Changes to a nanobody against a Rufibacter ABM domain protein

The target was an ABM domain-containing protein from Rufibacter.

Target sequence: MQENYYTHALWHVKEGKAEEFLVAWKKFAHSLSQVPNSPSVRGTLIQSITDPLVFYSFGPWETLEDIHTMRNNEKVKLAFTEIVELCQDTKPAHYKTVMQLTFPSSRKQ

Starting nanobody, numbered sequentially along the chain: QVQLQESGGGLVQPGGSLRLSCAASGFTSDVYGYRWYRQAPGEEREFVAFILVLTGKTNYADSVKGRFTISRDNGKNTLYLQMNSLKPEDTAVYFCVAVIWGSPDSWGQGTQVTVSS

All structures and binding changes came from computational modelling of the interface, and none was measured.

Mutant 1. The binder received G56S in CDR2 and P104D in CDR3, where neither old residue had kept steady contact with the target. This binder was computed to bind far more favorably than the starting design and became the incumbent, the design on which further changes were made. The new residues made no lasting contact either, so the contacts did not explain the gain, and neither change could be credited alone.

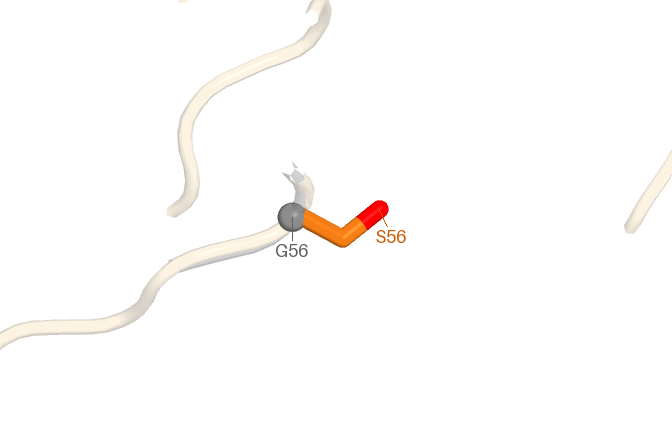
G56S is shown with the old side chain in gray and the new in orange; target residues, blue in close-ups, are too distant to appear here. Dashes in these pictures mark polar contacts in a single prediction; the text counts only contacts that most of the models share.

Mutant 2. Y32R replaced a CDR1 tyrosine that lay against target F80, V84 and P92 and formed hydrogen bonds with T90, including its backbone. With Y32R, predicted binding came out far weaker than for the incumbent. The mutant could not be placed reliably on the target. A flexible, charged arginine was probably a poor substitute for an aromatic ring on this nonpolar patch.

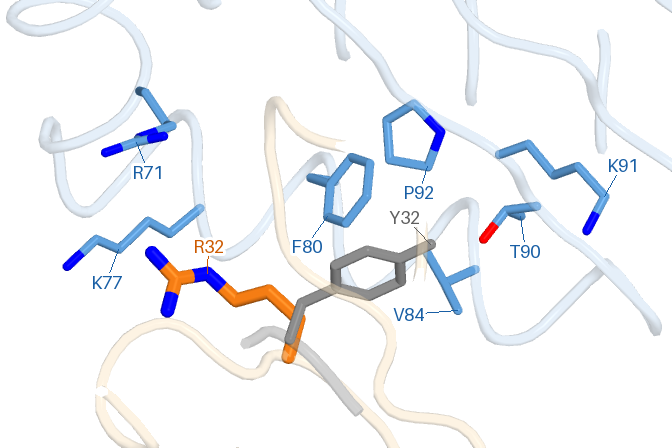
Y32R is shown with target residues including F80, V84, T90 and P92.

Mutant 3. D30Y changed a CDR1 aspartate that formed a salt bridge with target R71. In simulations of the complex, the D30Y variant was predicted to bind more favorably than the incumbent, and the change was kept. The tyrosine rested against R71 and hydrogen-bonded to target N72. A broad ring with a polar tip apparently offered more than the salt bridge had.

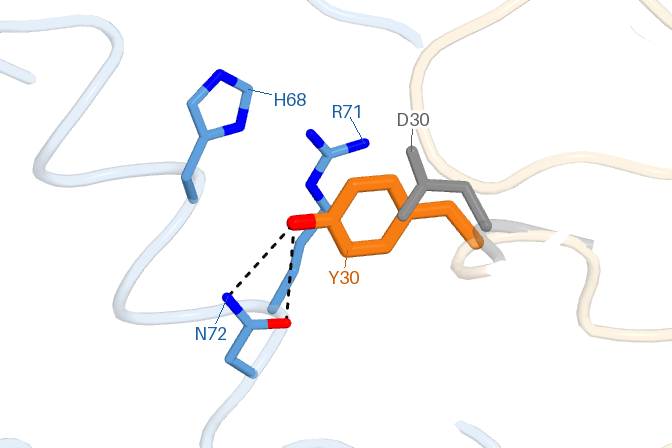
D30Y is shown beside target H68, R71 and N72.

Mutant 4. Consider L54G, which removed a CDR2 side chain resting on K77, L78 and T81 of a target helix. It hurt predicted binding badly and was dropped. No dependable model of the complex emerged. Glycine presumably gave up the leucine's nonpolar packing, and it may also have made the loop more flexible and costlier to hold in place.

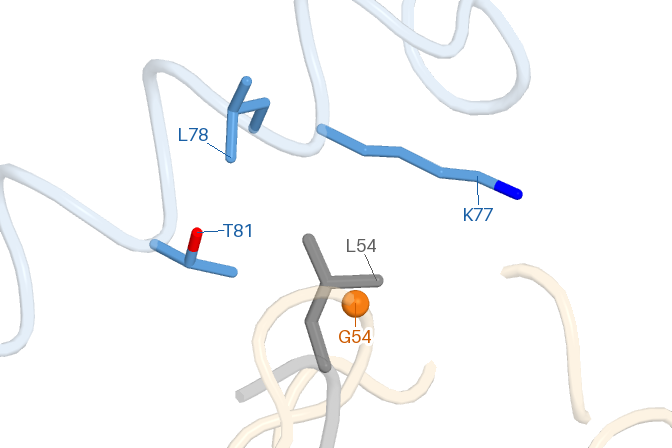
L54G is shown with target K77, L78 and T81.

Mutant 5. K57L replaced a CDR2 lysine that lay along target E85 and formed a salt bridge with it. Where K57L was made, the binder's computed affinity fell far below the incumbent's. The bound arrangement was uncertain, but the likely cost was leaving the carboxylate of E85 beside a side chain that offered neither a charge nor a hydrogen bond.

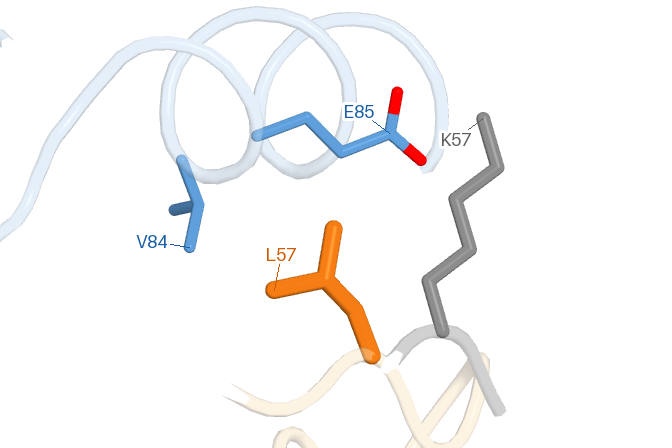
K57L is shown near target V84 and E85.

Mutant 6. Y32F removed the hydroxyl from the binder tyrosine that touched target F80, V84 and P92 and hydrogen-bonded to T90. The binder carrying Y32F was computed to bind much less favorably than the incumbent. Its position on the target could not be established. Since the ring remained, the result suggested that the hydroxyl's hydrogen bonding helped to seat CDR1.

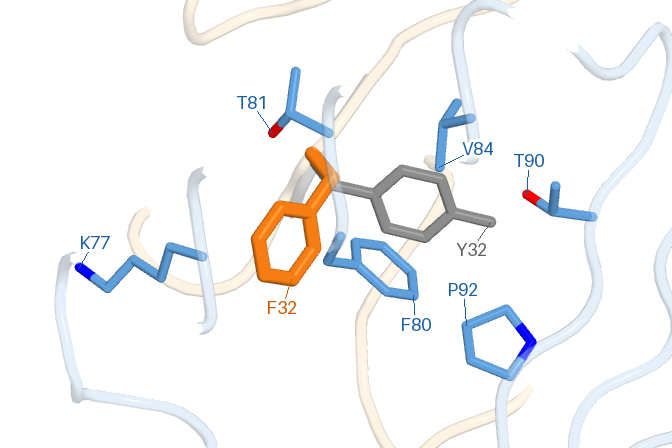
Y32F is shown among target residues including F80, V84, T90 and P92.

Mutant 7. W101M changed the CDR3 tryptophan that nestled among target F28, M70, R71, V76, K77, F80 and P92, with a backbone hydrogen bond to R71. With W101M, modelled binding came out far weaker than for the incumbent. There was no trustworthy structure to inspect. A slender, flexible methionine probably could not fill the broad site that the rigid indole had occupied.

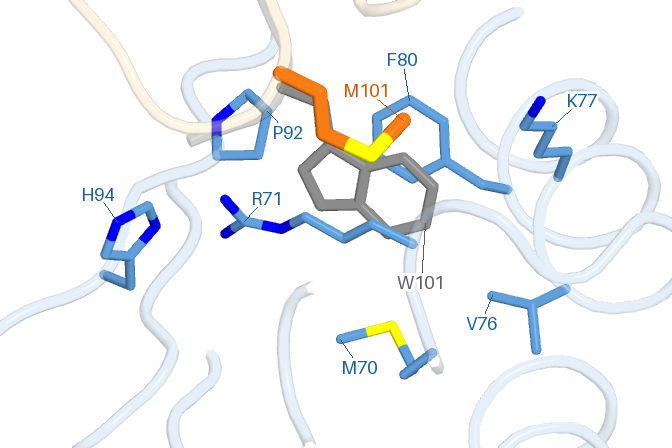
W101M is shown with target residues including M70, R71, V76, F80 and P92.

Mutant 8. Y30D and Y32F were made together in CDR1. Binder Y30 had contacted target R71 and N72, while Y32 had covered the nonpolar patch and bonded to target T90. In simulations of the complex, this variant was predicted to bind far less favorably than the incumbent. Its placement was unresolved. The loss agreed with the single changes, which had favored tyrosine at both positions, but it could not be divided between them.

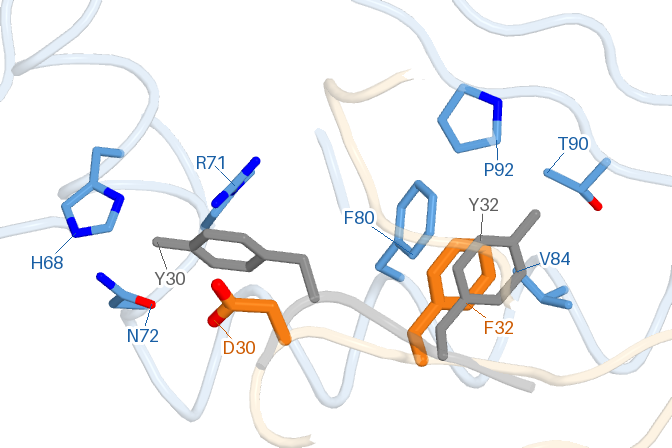
Y30D and Y32F are shown with target residues including R71, N72, F80 and T90.

Mutant 9. Take L52T together with W101F. Binder L52 in CDR2 had leaned on target T81, V84 and E85, and W101 had filled the site around target M70 and F80. The pair hurt predicted binding severely and was discarded. No reliable complex was obtained. Both new side chains were smaller, so lost packing was a plausible cause, though either change could have dominated.

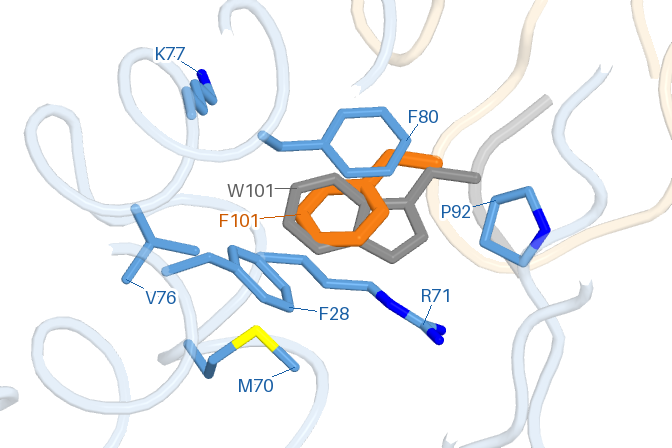
W101F is shown with target residues including F28, M70, R71, F80 and P92.

Mutant 10. Y30L replaced the binder tyrosine that lay against target R71 and hydrogen-bonded to N72. Where Y30L was made, predicted affinity dropped sharply from the incumbent's. Leucine still touched R71 but made no bond to N72. The backbone hydrogen bond between binder G102 and target P92 also vanished, as did the salt bridge between binder D105 and target K91. Position 30 seemed to benefit from a polar group, which both tyrosine and aspartate supplied, and its loss may have shifted CDR3.

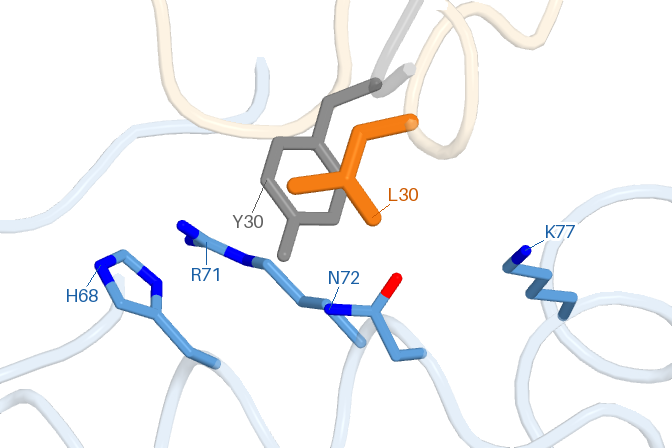
Y30L is shown beside target H68, R71, N72 and K77.

Mutant 11. Y32H and W101V altered two binder aromatics that both touched target F80 and P92, the first also bonding to T90 and the second to R71. The binder carrying both was computed to bind much less favorably than the incumbent. The modelling gave no clear binding geometry. Histidine lacked tyrosine's reach and valine had little of tryptophan's surface, so both sites may have suffered.

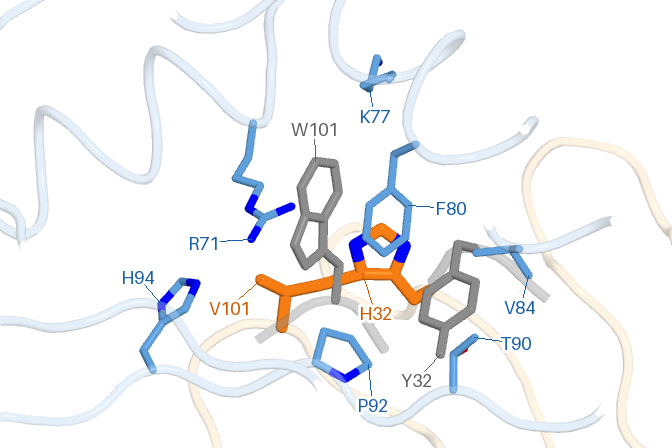
Y32H and W101V are shown with target residues including R71, F80, V84, T90 and P92.

Mutant 12. V99K changed a CDR3 valine that had no consistent contact with the target. With V99K, predicted binding came out stronger than for the incumbent, and this mutant took its place. The lysine formed a salt bridge with target D89 and a hydrogen bond to the backbone of T90, while binder R35 gained a hydrogen bond to the backbone of target Q88. The longer side chain reached the target's strand, and these polar contacts apparently outweighed the like charge of nearby target K91.

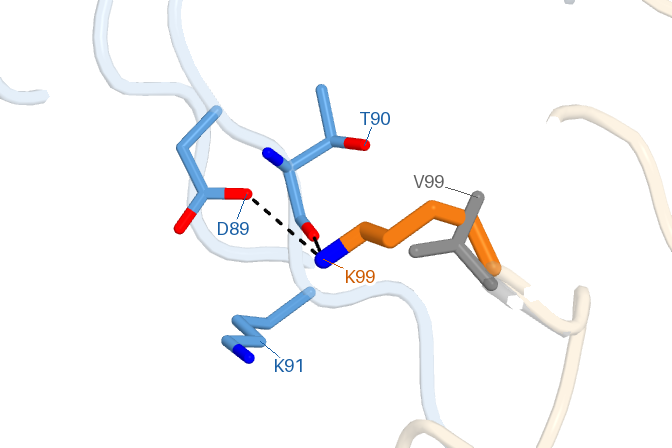
V99K is shown with target D89, T90 and K91.

Mutant 13. L52Y replaced the binder leucine that sat on target T81, V84 and E85. In simulations of the complex, the L52Y variant was predicted to bind far less favorably than the new incumbent. Tyrosine touched the same residues, but elsewhere binder Y32 lost a hydrogen bond to target T90, binder R35 lost its bond to target Q88, and binder F50 came away from target V84. The larger ring probably pushed the neighboring parts of the interface apart.

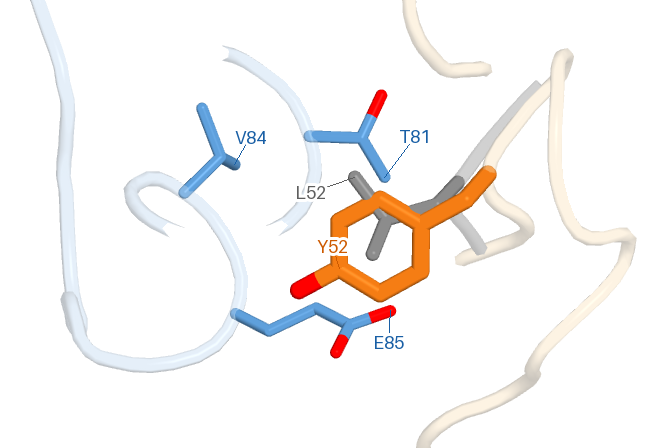
L52Y is shown against target T81, V84 and E85.

Mutant 14. Consider S103G, at a CDR3 serine that only grazed target P92 and A93. It left predicted binding about unchanged, and the incumbent stayed. Glycine brushed the same residues just as lightly, suggesting that the serine side chain had contributed little.

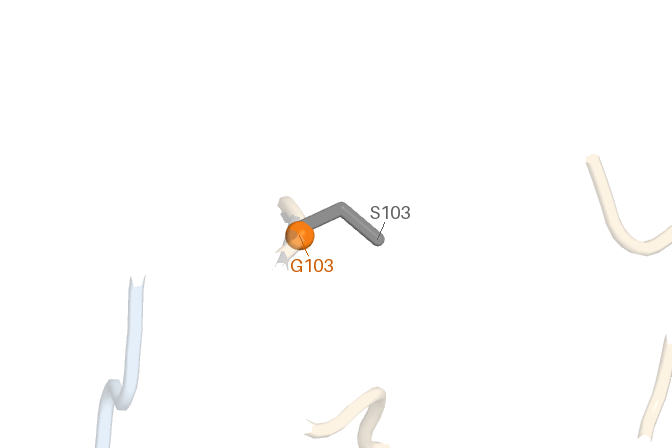
S103G is shown with no target residue near enough to be drawn.

Mutant 15. Y32F was made again, now in the binder carrying K99, where Y32 still met target F80, V84 and P92 and bonded to T90. With this change, computed affinity fell below the incumbent's. Phenylalanine lay against F80, V84, T90 and P92 but made no hydrogen bonds, again pointing to the hydroxyl. The penalty was smaller than in mutant 6, perhaps because binder K99 supplied its own hold on T90.

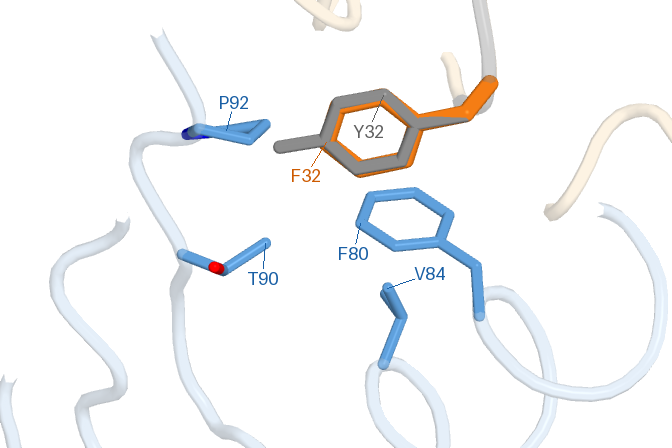
Y32F is shown with target F80, V84, T90 and P92.

Mutant 16. G102R added a side chain to the CDR3 glycine whose backbone hydrogen-bonded to the backbone of target P92. The binder carrying G102R was computed to bind far less favorably than the incumbent. Arginine reached target H94, but the bond to P92 was gone and binder W101 lost contact with target M70. Glycine likely allowed a close approach or a loop shape that a long side chain disturbed.

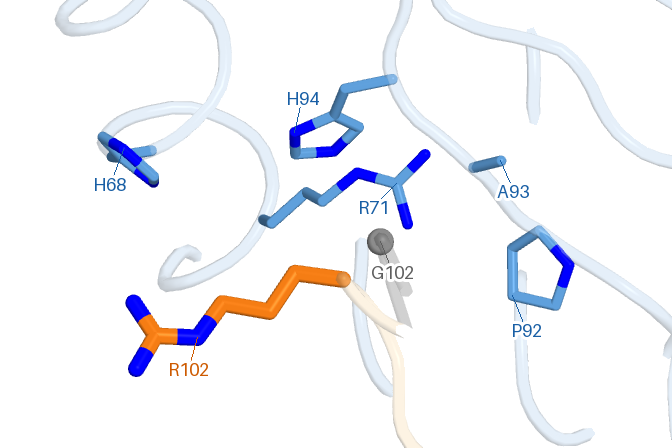
G102R is shown with target H68, R71, P92, A93 and H94.

Mutant 17. T55Q was combined with G102M. Binder T55 in CDR2 had only skimmed target T81 and E85, whereas G102 had held the backbone bond to target P92. With both changes, modelled binding came out far weaker than for the incumbent. Glutamine made glancing contact with target L78, T81, E82 and E85. Methionine touched target T7, R71 and H94, and its backbone bonded to H94 instead of P92, while binder L54 lost contact with target K77. Losing glycine was a plausible cause, given mutant 16, but the effect of T55Q was not isolated.

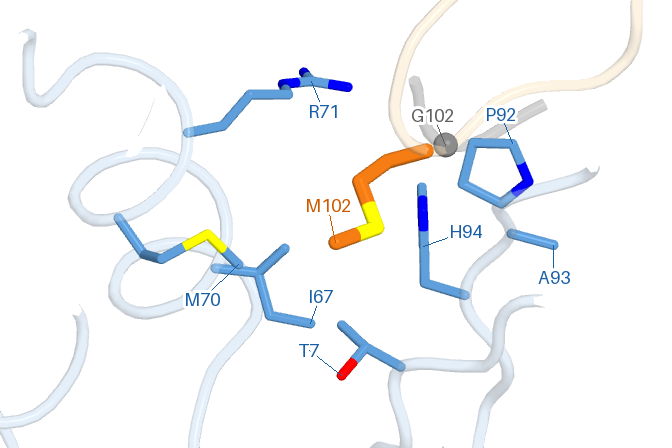
G102M is shown with target residues including T7, R71, P92 and H94.

Mutant 18. Y32W and G102Q changed the binder tyrosine that covered the nonpolar patch and bonded to target T90, and the glycine that bonded to target P92. In simulations of the complex, this variant was predicted to bind much less favorably than the incumbent. Tryptophan covered target F80, V84, T90 and P92 without hydrogen bonding. Glutamine bonded to target H68 and touched R71 and H94, but the bond to P92 disappeared, and binder W101 parted from target F28, V76 and K77. Added bulk at either position may have unseated W101.

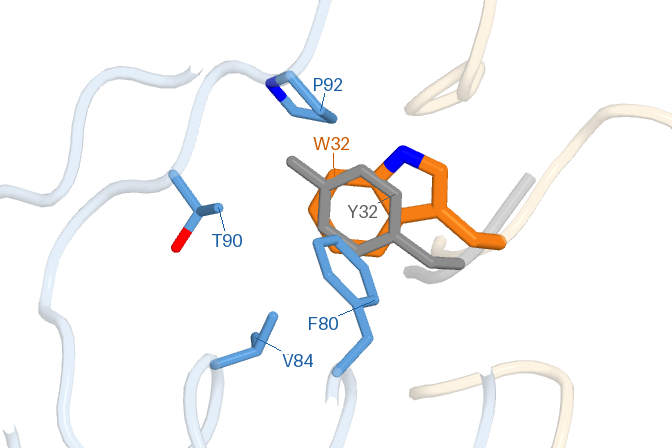
Y32W is shown against target F80, V84, T90 and P92.

Mutant 19. K57H replaced the binder lysine that rested on target E85 and paired with its charge. Where K57H was made, predicted affinity was roughly preserved, and the incumbent was retained. Histidine stayed against E85 and hydrogen-bonded to it. Set beside K57L, this suggested that E85 needed a polar partner but not necessarily a salt bridge.

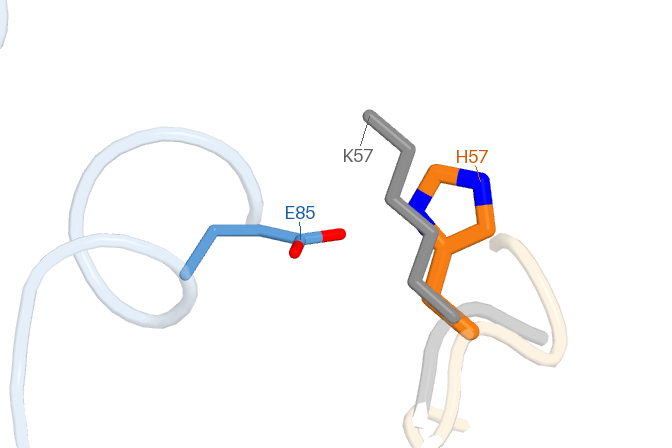
K57H is shown beside target E85.

The best design was mutant 12, which carried D30Y, G56S, V99K and P104D. It was predicted to bind far better than the starting nanobody, and its interface was modelled with confidence.

Final sequence: QVQLQESGGGLVQPGGSLRLSCAASGFTSYVYGYRWYRQAPGEEREFVAFILVLTSKTNYADSVKGRFTISRDNGKNTLYLQMNSLKPEDTAVYFCVAKIWGSDDSWGQGTQVTVSS

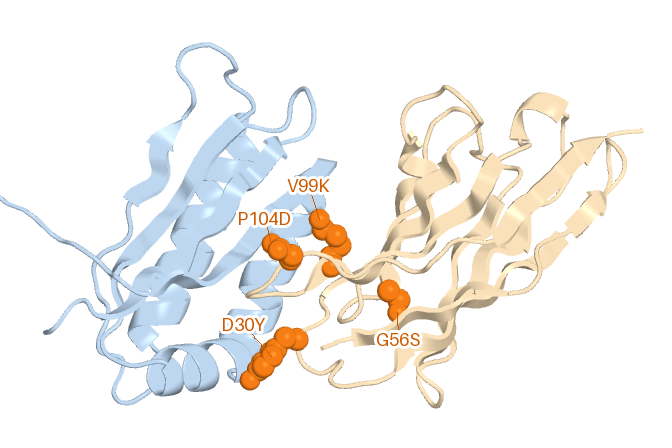
The whole final complex is shown with the target in pale blue, the binder in pale orange, and the side chains that differ from the start as orange spheres.

The predictions favored a binder built around two aromatics. W101 filled the broad site around target M70, F80 and P92, and Y32 covered target F80, V84 and P92 while hydrogen-bonding to T90. Tyrosine was also preferred at binder position 30, against target R71, although its bond to N72 was absent from the final model. Along the target helix from K77 to E85, leucines suited binder positions 52 and 54, with binder F50 adding contact to target V84.

Around this core, the predictions favored lysine or histidine at binder position 57 for target E85, lysine at 99 joining binder R35 at target D89, and glycine at 102 for the backbone bond to target P92. Binder D105 paired with target K91, while binder S56 and D104 were favored as a pair for reasons the contacts did not reveal. The predictions argued against shrinking W101 or L54, removing the Y32 hydroxyl, putting leucine at 30 or 57, and adding bulk at 52 or 102, even where a larger side chain found new contacts of its own.